The target is NH(3)-dependent NAD(+) synthetase.

Target sequence: MGAYLLSFLDKILDFDVGEVVDRLCFLVRRFVDEAKVNGVVLGMSGGVDSTTTAYLCVKALGKDKVKVLFMPESETFNPEDFEDVKNAANNLGLDVVKTDISNVYRAFLETIPFSDPKNFKVNGNLKSRIRMATLYYFANKFGLLVTGSSNKTELLTGYYTKWGDEASDMLPLGSLYKTQVKKLASYLNIPKKIIDKTPTAGLWVGQTDEDELGVKYEVLDQILYGLVDLKLNPELVAEKLKISFEVVEKVKGMVEASMHKRCMPPILEIF

Starting minibinder sequence: MKREFEREFLRTGSPRARRLYRRAKRARRAWRRFIRSGRGDDPRAEYYFQLIQRLERELEAEGYSRHEIIFLVLRN

Predicted structure:
């Protein structure tokens, strides 16, 4: 009887999801207990990552220790996303604090010299940083920790706003690839509509993660697994995945170029 | 498929790696018993969790990836 070799995706997804959830909940609870705070606050966008984070936090801490903000702004507001947030929060027994950032965002653009309303990426980063500041104001006022929703795929590729959406006191999903997060979401009974939603940062109209990354998450996670977890050279990764070397090198370049986002600012030693 | 990977690990792993694997698996089961019975606040839950983490780091030192240790090798 011959053994069958698992694909990289099969290996990535071959885990006891219940135990992973138990581990994450234990870690979240321990971190919050050691910080001696009243709970956590997070942003919910209607996407799978923030929804999964909210479900995990409620499972770990109980609903009374979890606060959720929905922070829309007028350029990208999607009523469907708000309905998804309300439905998920209702399933968790949570109230949603709606905190519209439109006026603050506009005031920033009106104040900043040389601002350009058509520079969607730069302005998107601003929106993300406004949301970060909003979360920390709420956290400081109520004695909470800010919980981020960044996953391992985003952290490795640098697909987040530096000092924006990754800026948090903890990242419960940070050790999980995007495809693994979706498996957790299914286990947690998150609505399939949210799980199957096209991934987007939602920073401008028409934005999708996979358009910006240039590769589907199922392929991207396998490239990252090969390069980062297995430490294979890019040629071998391309061969094993039956994809072009150029695609693997592009992903490797994203990982290398974004290293500064994963580090605290270096202290320039003069002594 | 899971059982096949566990048998191959147990058959091909060094004596030290096999001992570490078995200890980690027992510690994971003990820890999870506390969690699933609502006793996550018991100091023994923290003890077993720290033991799991130590044994998993020792398995990494034996040449196994974090993914292999957590998701493939140390499953039930």
């Amino acid at each position: 009887m011959g053994a069958y070799l698992l694909s990289f995706l099969d290996k990535i997804l071959d885990f006891d999801v219940g135990e992973v959830v138990d581990r994450l909940c234990f870690l979240v609870r321990r971190f919050v207990d050691e910080a001696k705070v009243n709970g956590v606050v997070l942003g919910m966008s209607g996407g799978v990552d923030s929804t999964t984070t909210a479900y995990l936090c409620v499972k770990a801490l109980g609903k009374d220790k979890v606060k959720v903000l929905f922070m829309p702004e007028s350029e990208t507001f999607n009523p469907e996303d708000f309905e998804d947030v309300k439905n998920a929060a209702n399933n968790l027994g949570l109230d949603v604090v709606k905190t519209d950032i439109s006026n603050v965002y506009r005031a920033f653009l009106e104040t900043i010299p040389f601002s350009d309303p058509k520079n969607f990426k730069v302005n998107g980063n601003l929106k993300s940083r406004i949301r970060m500041a909003t979360l920390y104001y709420f956290a400081n006022k109520f004695g909470l920790l800010v919980t981020g929703s960044s996953n391992k795929t985003e952290l490795l590729t640098g697909y987040y706003t530096k000092w924006g959406d990754e800026a948090s006191d903890m990242l419960p999903l940070g050790s999980l690839y995007k495809t693994q997060v979706k498996k957790l979401a299914s286990y947690l009974n998150i609505p399939k509509k949210i799980i199957d939603k096209t991934p987007t940062a939602g920073l401008w109209v028409g934005q999708t993660d996979e358009d910006e990354l240039g590769v589907k998450y199922e392929v991207l996670d396998q490239i990252l697994y090969g390069l980062v977890d297995l430490k294979l050279n890019p040629e071998l990764v391309a061969e094993k995945l039956k994809i072009s070397f150029e695609v693997v090198e592009k992903v490797k370049g994203m990982v290398e170029a974004s290293m500064h986002k994963r580090c605290m600012p270096p202290i320039l030693e003069i002594f | 498929m899971k059982r096949e990977f566990e048998r191959e690990f147990l058959r091909t792993g060094s004596p030290r790696a096999r001992r570490l694997y078995r200890r980690a698996k027992r510690a994971r089961r003990a820890w999870r018993r506390f969690i699933r019975s609502g006793r996550g606040d018991d100091p023994r839950a923290e003890y077993y969790f720290q033991l799991i983490q130590r044994l998993e780091r020792e398995l990494e030192a034996e040449g196994y990836s974090r993914h292999e240790i957590i998701f493939l090798v140390l499953r039930n």

All structures and binding effects described here are computed, not measured.

## Candidate 1

W31Y with L72V, computed against the starting design, is strongly negative for binding. The binder's W31, on helix 2, lies across the target's D22, R23 and F26, while L72 makes no lasting contact. The mutant cannot be placed reliably. I suspect tyrosine covers that patch too poorly, though V72 could also disturb the fold.

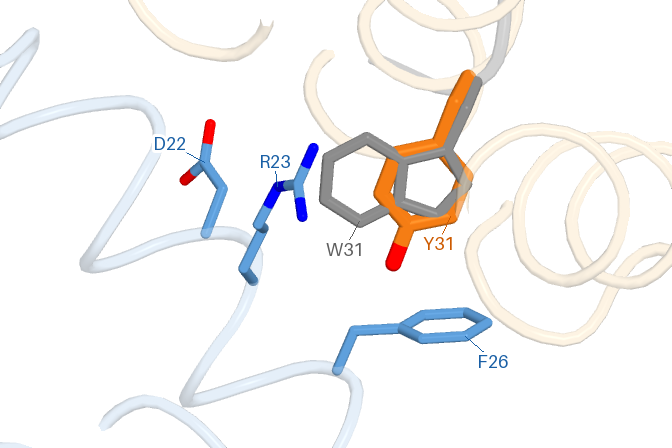
W31Y overlaid on the earlier pose, with the old side chain gray, the new one orange and target residues D22, R23 and F26 blue. In every panel, a dashed line is a polar contact in that particular model; only those that persist from model to model count as bonds in the text.

## Candidate 2

Carrying I35Q and R75E, the binder is predicted to attach much less firmly. Its I35 rests against the target's D22 and F26, and its R75 forms a salt bridge with the target's D14. No convincing pose emerges, perhaps because one mutation makes a hydrophobic contact polar and the other sets acid against acid.

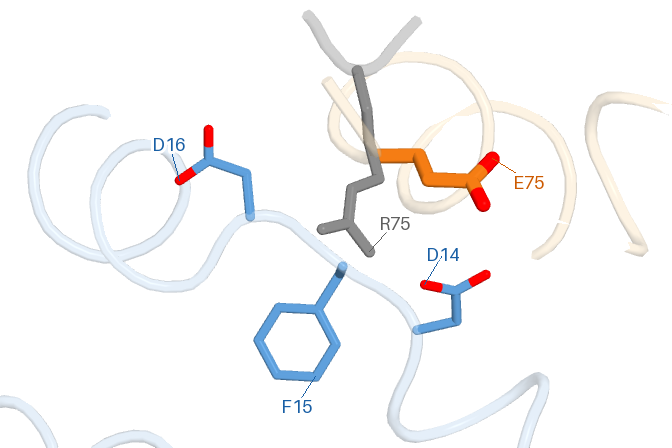
R75E beside target residues D14, F15 and D16.

## Candidate 3

L74F and N76R probably leave the modelled binder holding the target more tightly. On helix 4, leucine only grazes the target's E19, whereas the larger phenylalanine lies against both E19 and R23. At the binder's C-terminus, arginine turns a glancing contact with the target's D16 into a salt bridge. Either could explain the gain, and both enter the incumbent, the best design so far.

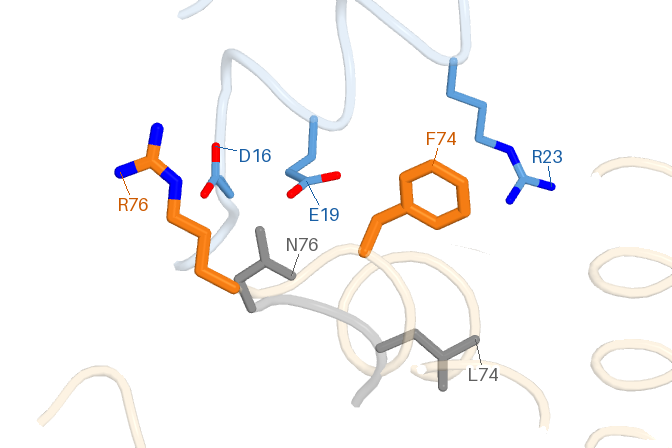
L74F and N76R with target residues D16, E19 and R23, the old binder overlaid on the new pose.

## Candidate 4

The H67N, I70W mutant is expected to bind less avidly than the incumbent. Both sites are on helix 4. Asparagine gives up histidine's hydrogen bond to the target's Q180, while tryptophan trades isoleucine's contact with the target's R23 for the hydrophobic F15, V20 and L176. That trade looks favorable, so the cost may lie at position 67.

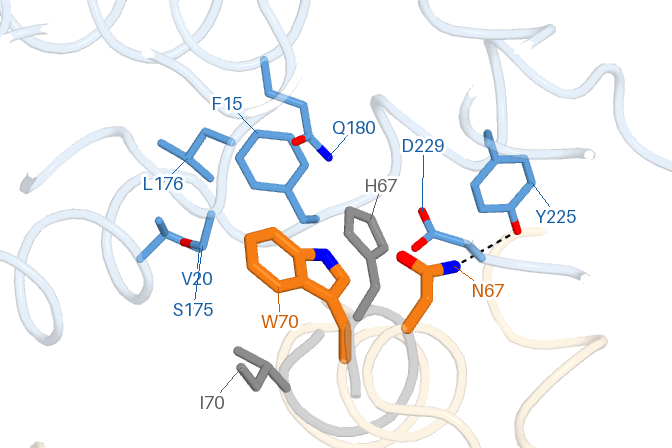
H67N and I70W among target residues F15, V20, L176, Q180, Y225 and D229.

## Candidate 5

I70W with R75G computes as positive for binding against the incumbent. Tryptophan again reaches the target's F15, V20 and L176, while glycine surrenders the salt bridge and hydrogen bond to the target's D14, and the pose shifts. Hydrophobic burial plausibly outweighs those losses, though a more flexible tail may help. The binder's H67 loses its bond to the target's Q180 here too, so that bond alone hardly explains candidate 4. Both mutations are kept.

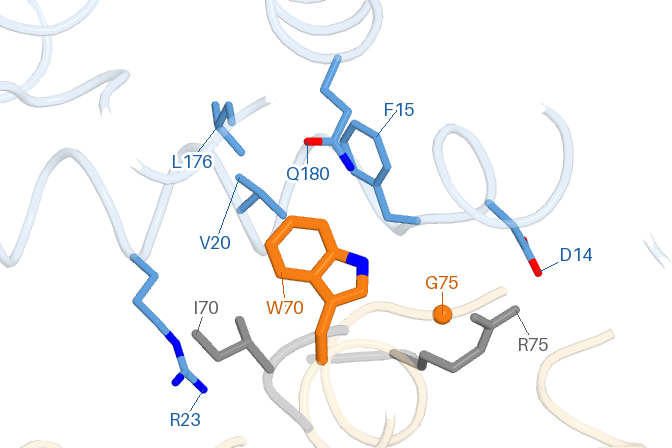
I70W and R75G with target residues D14, F15, V20, R23 and L176.

## Candidate 6

With Q53E and F71L, the binder is predicted to attach more firmly. On helix 3, glutamate converts a hydrogen bond with the target's R30 into a salt bridge. F71 touches the target's D14, but its leucine replacement has no stable partner. The charge pair is the more obvious explanation, although it is not tested alone. Both mutations join the incumbent.

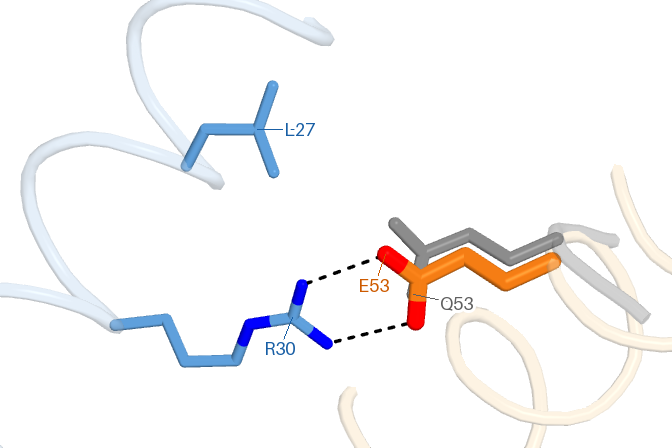
Q53E beside target residues L27 and R30.

## Candidate 7

W70F and V73I probably leave the modelled complex much looser. Phenylalanine still meets the target's F15 and V20 but no longer reaches L176, and position 73 loses only faint contact with the target's E19 and R23. This suggests that the reach of the indole matters, beyond simply being aromatic.

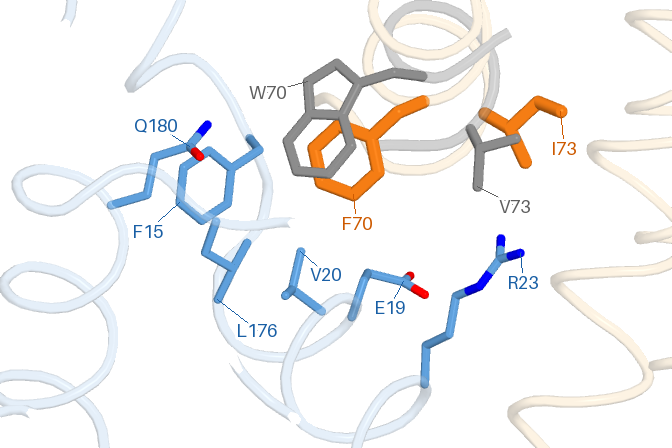
W70F and V73I with target residues F15, E19, V20, R23 and L176.

## Candidate 8

The F5Y, G40M mutant is expected to bind about as well as the incumbent. Position 5, on helix 1, has no consistent target contact either way. Loop residue G40 only brushes the target's F26, whereas methionine settles against C25, F26 and R29. The added packing brings no evident gain, possibly because the binder's D41 now approaches the target's like-charged D33. Neither mutation is kept.

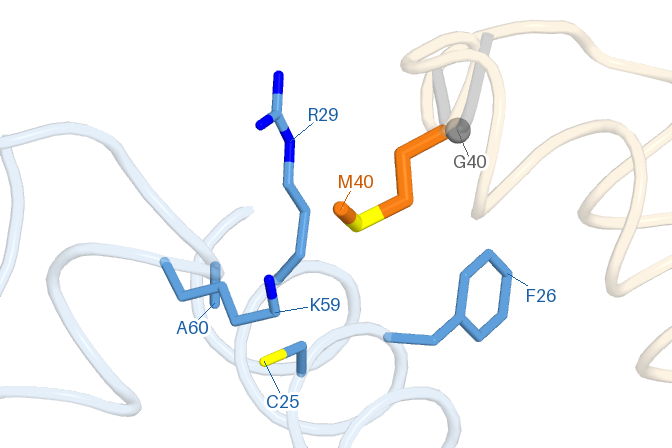
G40M beside target residues C25, F26 and R29.

## Candidate 9

Computed against the incumbent, A45L with W70L is strongly negative for binding. Position 45, on helix 3, only skims the target's F26 before and after. Leucine at 70 loses the target's F15 and L176 and scarcely reaches V20, and the binder shifts. Again, a smaller side chain seems to leave this hydrophobic patch underfilled.

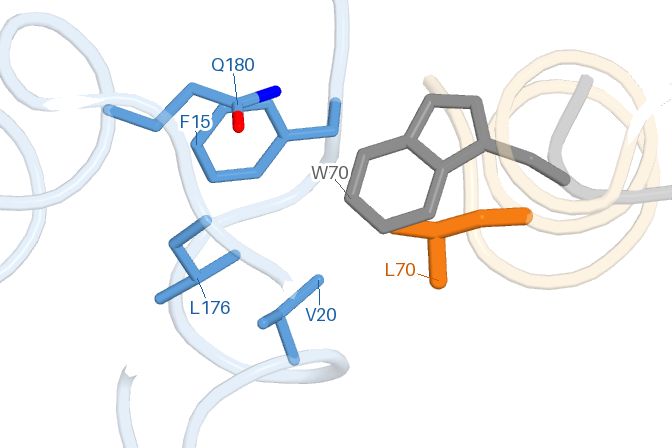
W70L with target residues F15, V20, L176 and Q180.

## Candidate 10

Carrying E4P and H67N, the binder is predicted to attach far less firmly. In this incumbent, H67 hydrogen-bonds to the target's Y225 and leans on Y225 and D229; asparagine retains only D229. Proline gains a contact with the target's Y4, where glutamate has none, but may distort helix 1. Both H67N candidates fare worse, which casts suspicion on that mutation without isolating it.

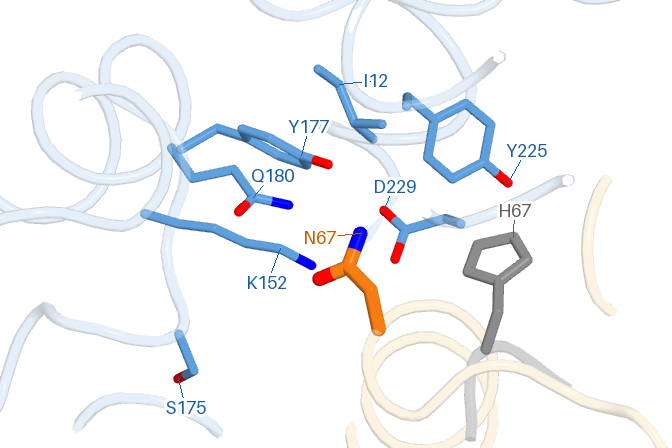
H67N among target residues Y177, Q180, Y225 and D229.

## Candidate 11

R32E and D41N probably leave binding much weaker in the model. R32, on helix 2, bridges the target's E19 and D22, while loop residue D41 hardly reaches the target's R29. The mutant has no reliable pose, and repulsion from a glutamate facing two acids is the likeliest reason.

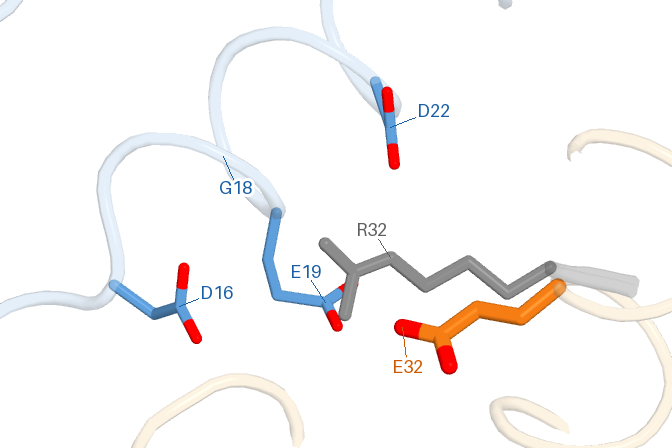
R32E beside target residues D16, E19 and D22.

## Candidate 12

The M1Y, R36N mutant is expected to bind less avidly than the incumbent. Tyrosine preserves the first residue's backbone hydrogen bond to the target's D14 and adds contact with L6. On helix 2, the short, neutral asparagine cannot maintain arginine's salt bridge to the target's D22, which may be the greater effect.

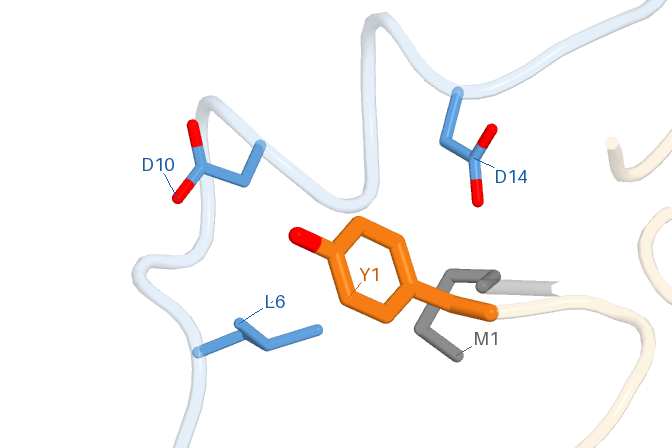
M1Y with target residues L6, D10 and D14.

## Candidate 13

F49I with W70L computes as strongly negative for binding. From helix 3, F49 spans the target's R23, F26, L27 and R30, whereas isoleucine keeps only F26. Leucine at 70 again loses most of tryptophan's packing. Since W70L also accompanies a large drop in candidate 9, the share due to F49I is uncertain.

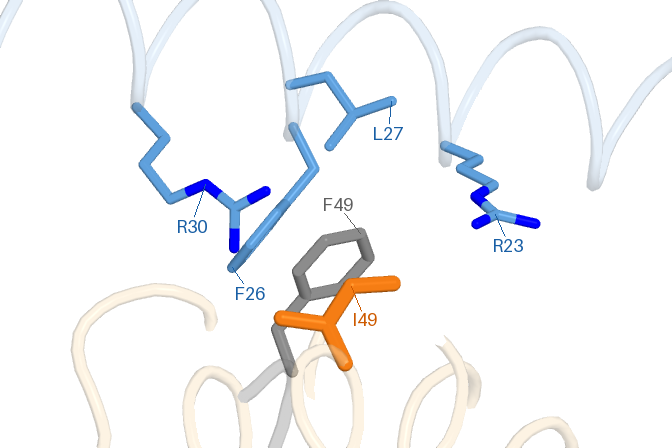
F49I with target residues R23, F26, L27 and R30.

## Candidate 14

With R36A and A45I, the binder is predicted to hold on much less firmly. Alanine removes the salt bridge to the target's D22. Isoleucine at 45 makes fuller contact with the target's F26, but the binder's I35 loses its own, so the added bulk may merely displace a neighbor. Together with candidate 12, this points to a need for arginine at 36.

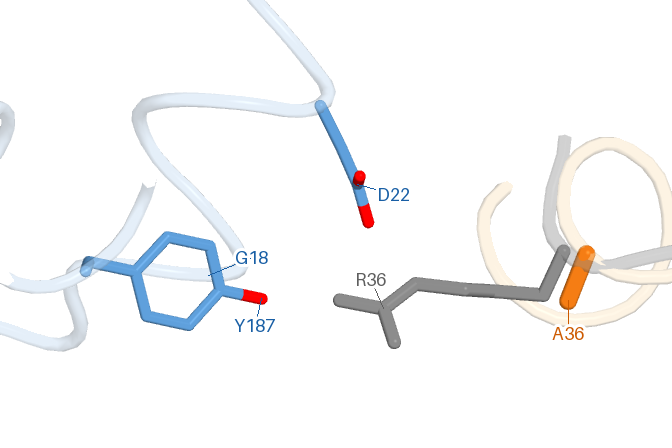
R36A beside target residues G18, D22 and Y187.

## Candidate 15

W31N and G75H probably leave the modelled binder far more loosely bound. Asparagine makes none of tryptophan's contacts with the target's D22, R23 and F26, and histidine loses glycine's slight touch on D14. The pose shifts, and the binder's R32 and I35 lose contacts too. As in candidate 1, I read W31 as an anchor for helix 2.

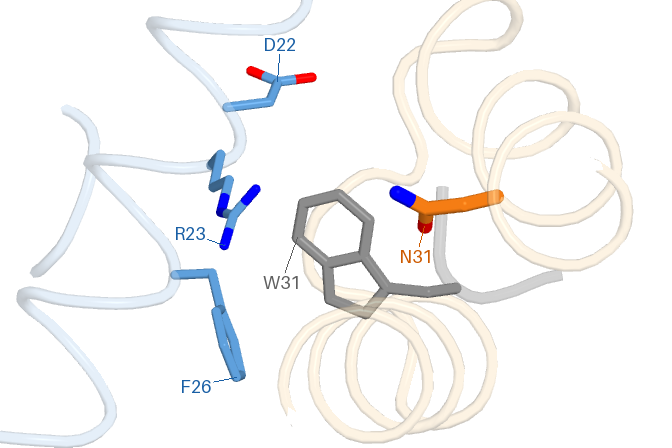
W31N with target residues D22, R23 and F26.

## Candidate 16

The M1L, E56D mutant is expected to bind much less avidly than the incumbent. Leucine exchanges the backbone hydrogen bond to the target's D14 for contact with K11, while aspartate on helix 3 keeps the salt bridge to the target's R23. These contacts do not readily explain so large a loss.

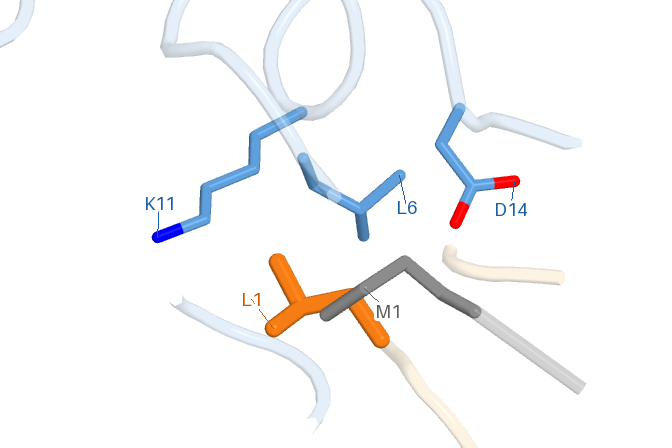
M1L with target residues L6, K11 and D14.

## What the target wants

The best design is candidate 6, which carries Q53E, I70W, F71L, L74F, R75G and N76R and is predicted to bind far better than the starting design.

Final sequence: MKREFEREFLRTGSPRARRLYRRAKRARRAWRRFIRSGRGDDPRAEYYFQLIERLERELEAEGYSRHEIWLLVFGR

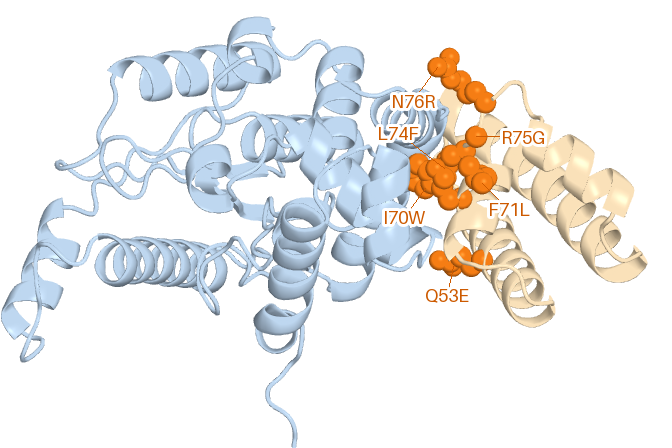
The final complex, with the target pale blue, the binder pale orange and side chains that differ from the start as orange spheres.

Because the mutations come in pairs, preferences at single positions are inferences. The predictions favor large aromatics at the core of the interface: the binder's W31 and F49 around the target's R23 and F26, its W70 on the target's F15, V20 and L176, and its F74 over the target's E19, V20 and R23. The binder's I35 adds hydrophobic packing on the target's F26, and its H67 offers both a ring and a hydrogen bond to the target's Y225.

Around that core, they favor complementary charge. Binder arginines at 28, 32 and 36 meet the target's acidic E19 and D22, and another at 76 pairs with D14 in the final pose. Binder glutamates at 46 and 53 meet the target's R30, and one at 56 meets R23.

The predictions argue against shrinking the binder's aromatics at 31, 49 or 70, removing positive charge at 32 or 36, and placing asparagine at 67. Extra bulk at 40 or 45 shows no computed benefit, even where it adds contacts.